Side-chain swaps in a nanobody against an anti-sigma factor antagonist

The target is an anti-sigma factor antagonist from Catellatospora, or possibly one domain of it.

Target sequence: MAVASVDVHGDDPREAVVAVSGEIDLAVREDLLNTLHHAIHATAATAVVVDLSRVTFMDSTGLHVLLTSHKSALGSGVGFSVVGATGLVHRLLAVTGMLGLLTGETDTGEHADADLSPTADRPSTAARRRSDPPAGDV

Starting nanobody: EVQLVESGGGLVQAGGSLRLSCAASGFTVGDYFMGWYRQAPGKQRVVVASILFEDLILYPDSVKGRFTISRDNAKNTVYLQMNSLKPEDTAVYYCAKIDQRTFEPDHWGQGTQVTVSS

In silico complex, binder last:
């Protein structure tokens, strides 16, 4: 199993950055949840940023932690956002419709992206998506 | 052999309700992420509800509070209860099986038309 780590840093005491690396699954869930809870409730931060740029996989348990923490932050008047999601992690957020909520990325019709095409064969023609592509140019 | 069959669509007045059903065969709906999507004329197909493991259920803001996804494992069926329907909800509605490793819809039903008249 890939080793996952959760690391908190902040150059600005008003913003806690929680950086995660590896795979977010059941093994990491409790550590991530506790770390986000602490950042939201037990620091001077008025915003928490979860950096997923080093995360290679996230399943539904990781998504659940992020959504639970987003709700908790909202209830405490603390900003909460996710940055750096790419690849499979970005796809999980997009396919569930949670991309806008967690990242602020606009998911109006143009972000509905071609990847939600009705054919399960869209990847086979991965002639990129023009809107291209998730290729994160946008 | 994997099949998804949507039913329950139709014409309804604004403010009305419809319940869509997605009967699955060839797999167990409880073992996969499942979603309801819709495609309005001239637009892209977009997610309107998803149900993940441990009954994590997600809705975009446009339907939150009006639509409810549910699953009956004994009937191998996923439902979408749609209330307070608006003309903007007019679309073909599709059920999808989502591969939980790739996060891609890998099977779709043929769709069921929902038309909301004002």
């Amino acid at each position: 199993m890939a080793v996952a780590s959760v690391d908190v840093h902040g150059d600005d005491p008003r913003e806690a950055v929680v950086a995660v690396s590896g795979e977010i699954d059941l093994a990491v869930r409790e550590d991530l949840l506790n770390t986000l809870h602490h950042a939201i409730h037990a620091t001077a931060a008025t915003a928490v940023v979860v950096d997923l740029s080093r995360v290679t996989f996230m399943d539904s348990t990781g998504l659940h932690v992020l959504l639970t923490s987003h709700k908790s932050a909202l209830g405490s008047g603390v900003g909460f956002s996710v940055v750096g999601a790419t690849g499979l992690v970005h796809r999980l957020l997009a396919v569930t419709g949670m991309l806008g909520l967690l990242t602020g990325e606009t998911d109006t019709g143009e972000h509905a992206d071609a990847d939600l095409s009705p054919t399960a064969d869209r990847p086979s023609t991965a002639a990129r998506r023009r809107s291209d592509p998730p290729a994160g140019d946008v | 052999e994997v099949q998804l069959v949507e039913s329950g669509g139709g014409l309804v007045q604004a403010g009305g309700s419809l319940r869509l059903s997605c009967a699955a065969s060839g797999f167990t709906v409880g073992d996969y992420f499942m979603g309801w999507y819709r495609q309005a004329p001239g637009k892209q197909r977009v997610v309107v509800a998803s149900i993940l493991f441990e009954d994590l259920i997600l809705y975009p803001d446009s339907v939150k509070g009006r639509f409810t996804i549910s699953r009956d494992n004994a009937k191998n069926t996923v439902y979408l209860q749609m209330n307070s329907l608006k003309p903007e909800d007019t679309a073909v509605y599709y059920c999808a099986k989502i591969d939980q490793r790739t996060f891609e819809p890998d099977h779709w039903g043929q769709g069921t038309q929902v038309t909301v008249s004002s």

The site on the target combines nonpolar helix residues (L63, L67, L88, L92, V95, M98) with polar ones (S60, H64, R91, T96), bordered by loops at F57 to D59 and A114 to P118. Numbering is sequential along each chain and follows no antibody scheme. All structures and outcomes here come from computer predictions of the interface, not from measurements.

Each trial makes swaps in the parent, the best nanobody so far. Below, residues belong to the nanobody unless marked as the target's.

Q: What does F103L+D106F, in CDR3, do to the starting design?

A: Predicted affinity falls sharply, and the model cannot place the nanobody reliably. F103 lies against target F57, L88, R91 and L92, while D106 has no steady partner. Leucine may fill the ring's space poorly, but either swap could be responsible.

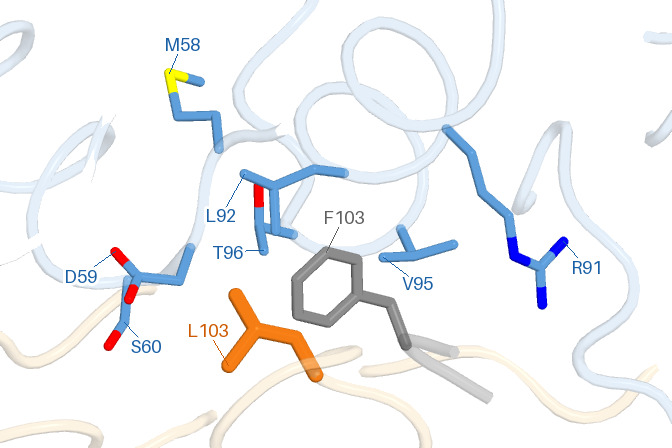
F103L near target R91, L92 and V95, with the old side chain gray, the new one orange and target residues blue. In every panel, a dashed line is a polar contact in that particular model; only those that persist from model to model count as bonds in the text.

Q: How does L56V+T102W, spanning CDR2 and CDR3, fare?

A: The variant is far less likely to bind, by the model, and has no dependable pose. In the parent, L56 touches target H64 and the T102 backbone hydrogen-bonds to target R91. Valine's shorter reach or tryptophan's bulk could explain the loss.

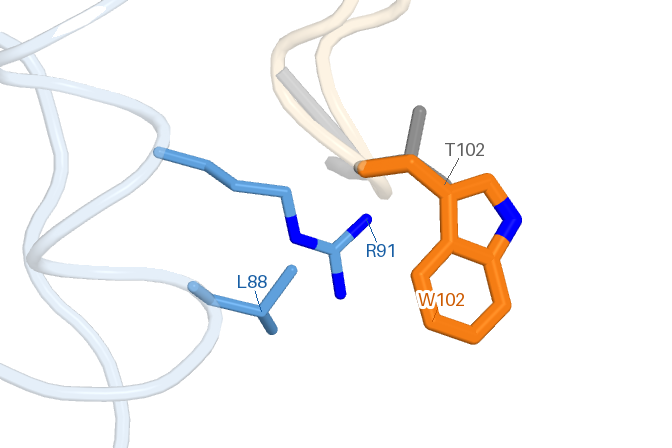
T102W laid onto the parent's pose beside target L88 and R91.

Q: What follows from L56Q+Y59L in CDR2?

A: Predicted affinity is about the same, so the parent stays. The pose shifts, but Q56 still meets target H64, and position 59 still only grazes target M98. Glutamine seems long enough to stand in for leucine.

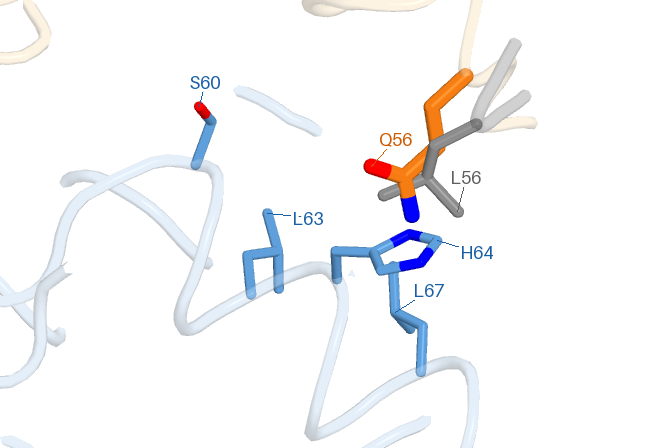
L56Q with target S60, L63, H64 and L67.

Q: What is the effect of I98L in CDR3?

A: It is expected to reduce affinity greatly. I98 rests against target V95, whereas the leucine variant finds no convincing placement. The two side chains differ only in branching, which suggests that shape matters here.

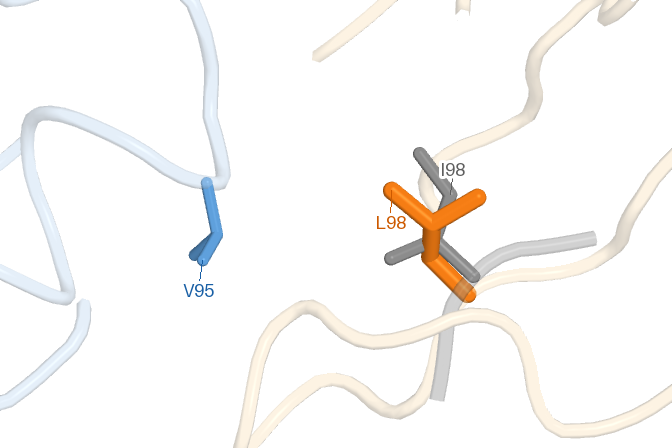
I98L beside target V95.

Q: How does L56Y in CDR2 compare with the parent?

A: It is predicted to bind much more weakly. Leucine sits against target H64, but tyrosine leaves no trustworthy pose to inspect. Its rigid ring may be too large for this spot.

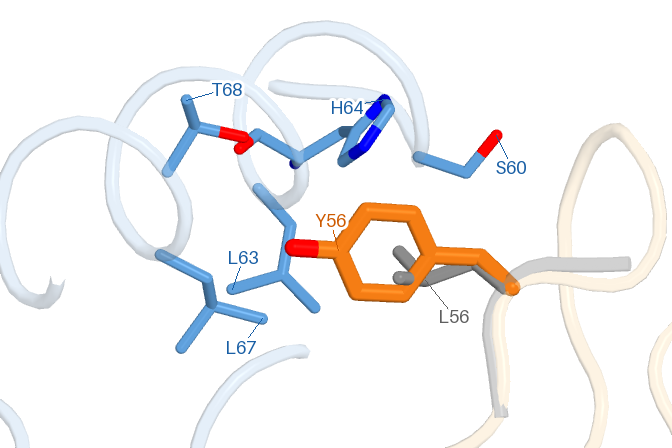
L56Y laid onto the parent's pose near target L63, H64 and L67.

Q: What happens with F103Y in CDR3?

A: Predicted affinity rises, and this variant becomes the parent. In a shifted pose, the ring leaves target F57 but keeps target L88, R91 and L92. Y103 also hydrogen-bonds to the target M58 backbone, and its own backbone bonds to target R91. The hydroxyl probably adds a polar anchor while preserving most of the ring's packing.

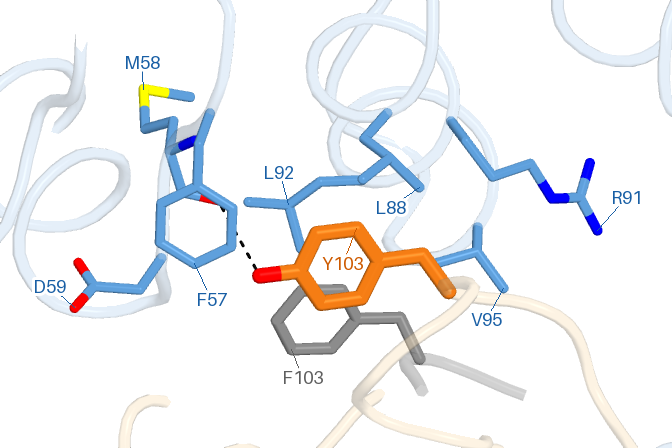
F103Y among target F57, M58, L88, R91 and L92.

Q: What does Q100Y in CDR3 do?

A: By the model, binding becomes less likely. Neither side chain holds a steady contact with the target, and although the pose moves, the contacts do not explain the drop.

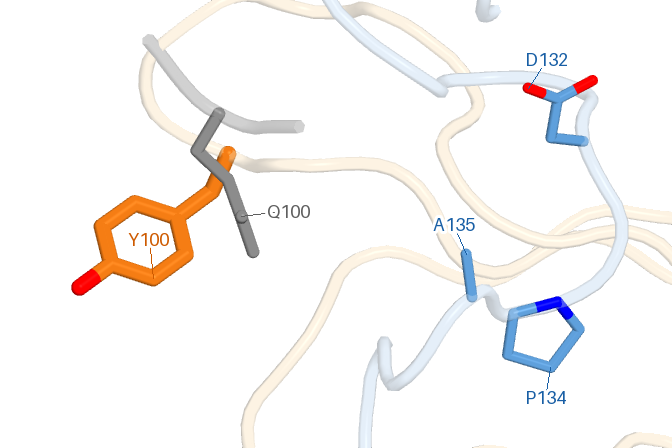
Q100Y with target D132, P134 and A135.

Q: How does the design respond to D99S+R101I in CDR3?

A: Predicted affinity falls steeply, and no reliable pose remains. D99 has no lasting contact and R101 only brushes target L88. Removing both charges might alter the loop's shape, but their effects are not separated.

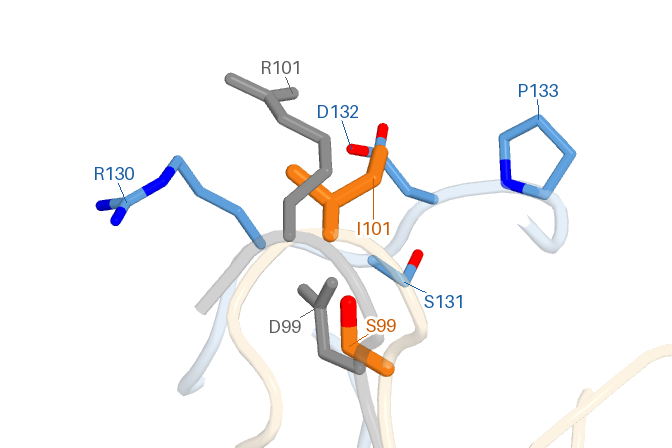
D99S+R101I laid onto the parent's pose near target R130 to P133.

Q: What about the CDR3 charge reversal D99K?

A: Predicted affinity holds roughly level, and the swap is not kept. Unlike the unengaged aspartate, K99 approaches a like charge, target R122. As the pose shifts, F33 trades target S60 for target V95 and T96, and Y37 settles against target V95. Meanwhile Y103 loses target L88 and P105 loses target V95, so gains and losses may cancel.

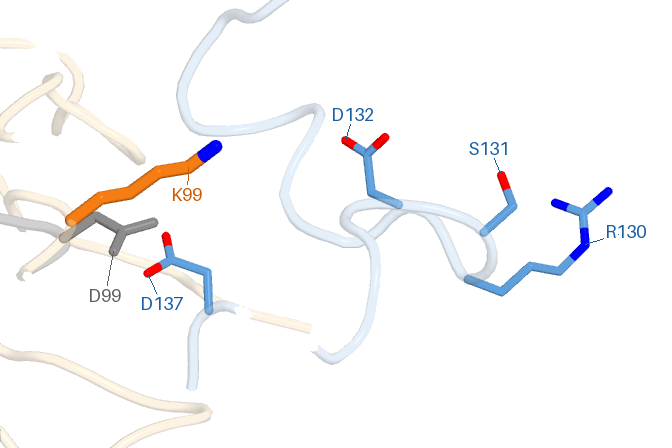
D99K with target R130, S131, D132 and D137.

Q: And the opposite reversal, K97E, at the base of CDR3?

A: This variant is predicted to bind more weakly. The pose changes, yet neither residue steadily touches the target, so the cause is unclear.

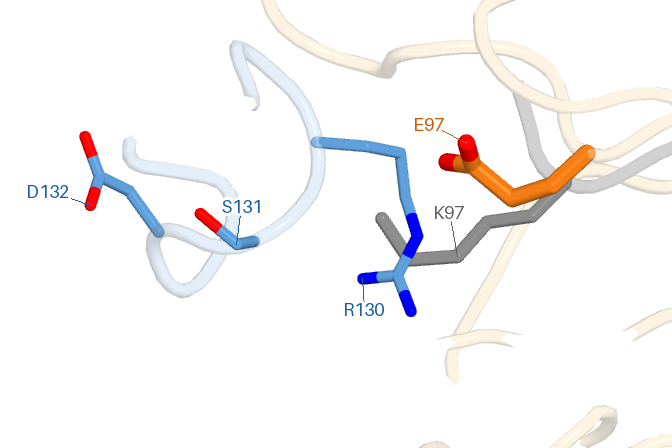
K97E with target R130, S131 and D132.

Q: What comes of L58S+D99N, in CDR2 and CDR3?

A: The pair is expected to reduce affinity greatly, and the pose becomes uncertain. L58 nestles among target L67, T96 and M98, while D99 has no regular partner. Small, polar serine probably cannot cover that largely nonpolar patch.

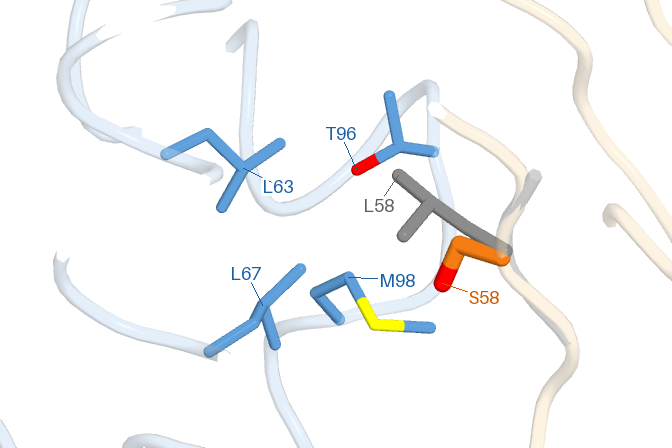
L58S laid onto the parent's pose near target L63, L67, T96 and M98.

Q: What does D99N do alone?

A: Predicted affinity barely changes, and the parent stays. The pose shifts, with position 99 still making no steady contact. This points to L58S as the main cause of the previous loss.

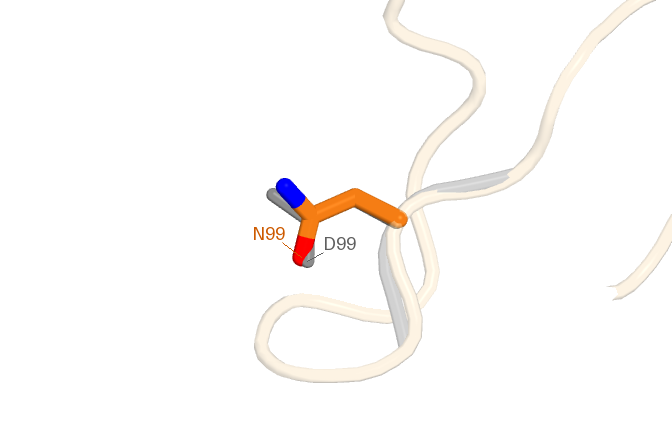
D99N with the parent laid onto the new pose and no target residue close enough to draw.

Q: How does E54D+D55G in CDR2 fare?

A: It is expected to enhance affinity, and both swaps join F103Y in the parent. D54 hydrogen-bonds to target S60, where E54 had no steady partner, and position 55 stays unengaged. The pose shifts, parting F33 from target S60 and L52 from target T96. The shorter acid may sit better, or glycine may ease the turn, but neither is tested alone.

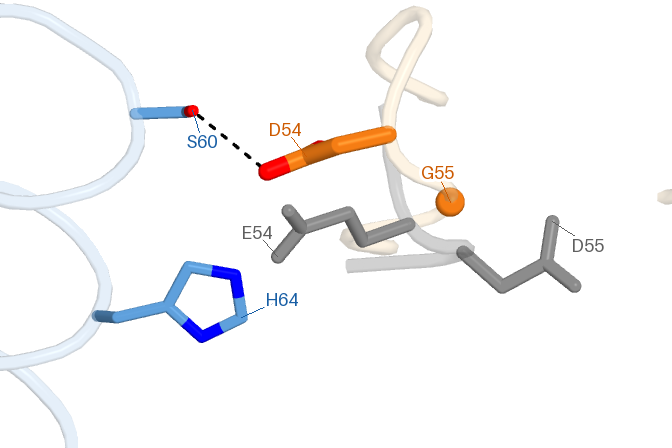
E54D+D55G beside target S60 and H64.

Q: What does Y103F in CDR3 do to this parent?

A: Predicted affinity falls. The ring regains target F57 but loses the hydrogen bond to the target M58 backbone, supporting the idea that the hydroxyl is what gives tyrosine its advantage.

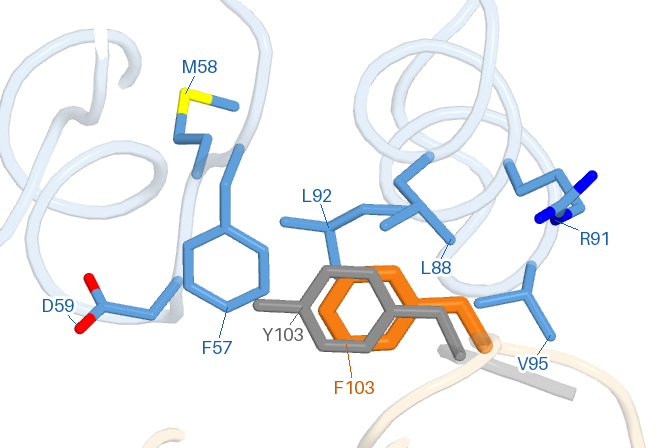
Y103F among target F57, M58, L88, R91 and L92.

Q: What is the result of L56N in CDR2?

A: The model makes this variant less likely to bind. L56 now touches target L63 and H64, and N56 holds neither. Asparagine is more polar than leucine and shorter than glutamine, so it may struggle to lie against this helix.

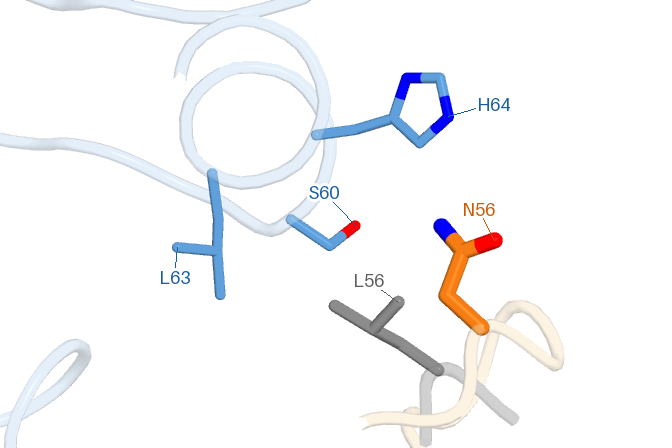
L56N near target S60, L63 and H64.

Q: How does I57P in CDR2 compare?

A: It is predicted to bind more tightly and is carried forward. Neither residue steadily contacts the target, but the pose adjusts and F33 regains target S60. Proline restricts the backbone and may hold its neighbors L56 and L58 in a useful arrangement.

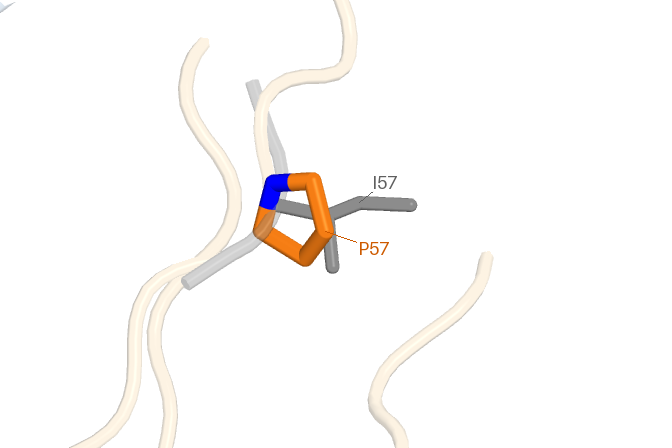
I57P, with no target residue close enough to draw.

Q: What does L58S in CDR2 do by itself?

A: Predicted affinity falls sharply. Serine hydrogen-bonds to the target T96 backbone and still touches target M98, but leucine's packing against target L67 and T96 is gone. Elsewhere L56 picks up target L67 and Q44 loses its packing with target D115. The new bond apparently cannot replace the buried nonpolar surface.

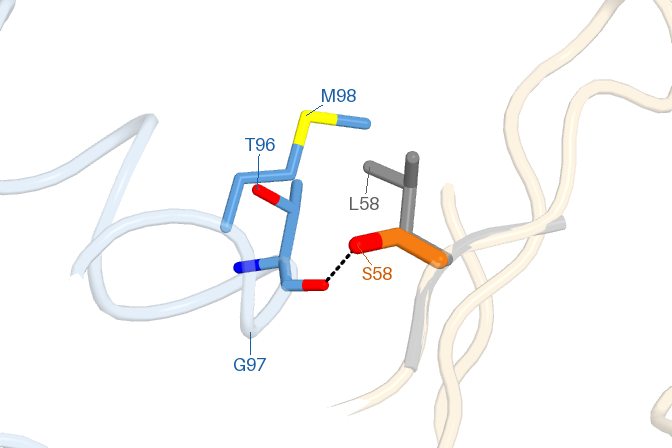
L58S near target T96, G97 and M98, with the parent laid onto the new pose.

Q: What about L58W at the same position?

A: It is predicted to bind far more weakly, with no credible pose. Tryptophan is probably too bulky for the space leucine occupies among target L67, T96 and M98.

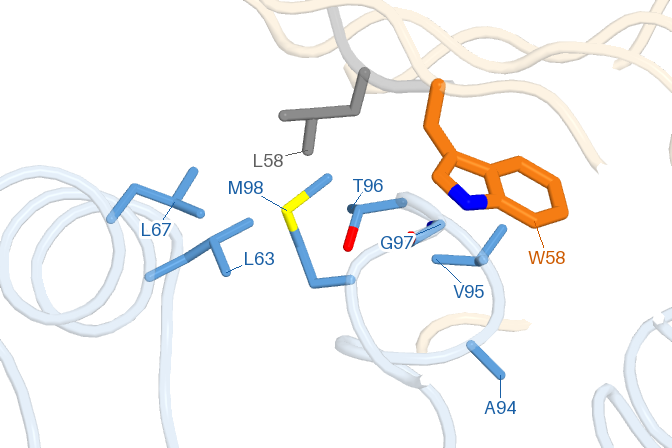
L58W among target L63, L67, T96 and M98.

The best design overall carries E54D+D55G+I57P+F103Y. It is predicted to bind far more tightly than the start, and its interface is modelled with confidence.

Final nanobody: EVQLVESGGGLVQAGGSLRLSCAASGFTVGDYFMGWYRQAPGKQRVVVASILFDGLPLYPDSVKGRFTISRDNAKNTVYLQMNSLKPEDTAVYYCAKIDQRTYEPDHWGQGTQVTVSS

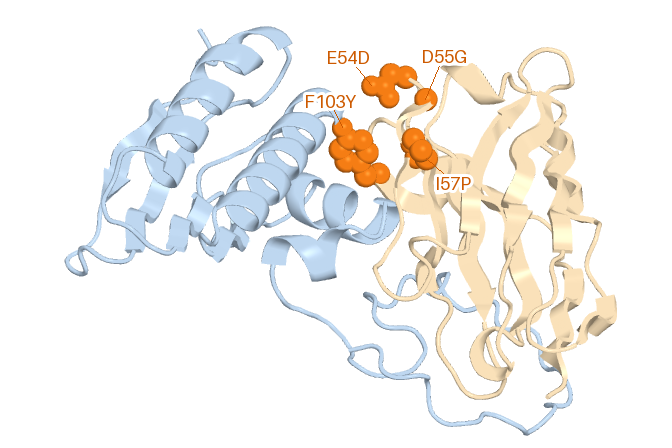
The whole final complex, with the target pale blue, the nanobody pale orange and side chains that differ from the start as orange spheres.

Against this target, the predictions favor closely fitted nonpolar side chains supported by hydrogen bonds. Position 103 does best as tyrosine, lying against target L88, R91 and L92 and bonding to the target M58 backbone. Position 98 favors isoleucine against target V95, position 58 leucine among target L67, T96 and M98, and position 56 a medium side chain that reaches target H64. CDR2 also benefits from P57 and from D54 together with G55, with D54 bonding to target H64 in the final model. Framework residues Y37, Q44, R45, V47 and W108 meet the target's D115 to P118 loop, though no trial tests them.

The predictions argue against large rings at 56 or 58, short polar side chains at either, altered branching at 98 and removing the hydroxyl at 103. They also disfavor K97E and Q100Y, so a position without steady contacts is not necessarily free to change.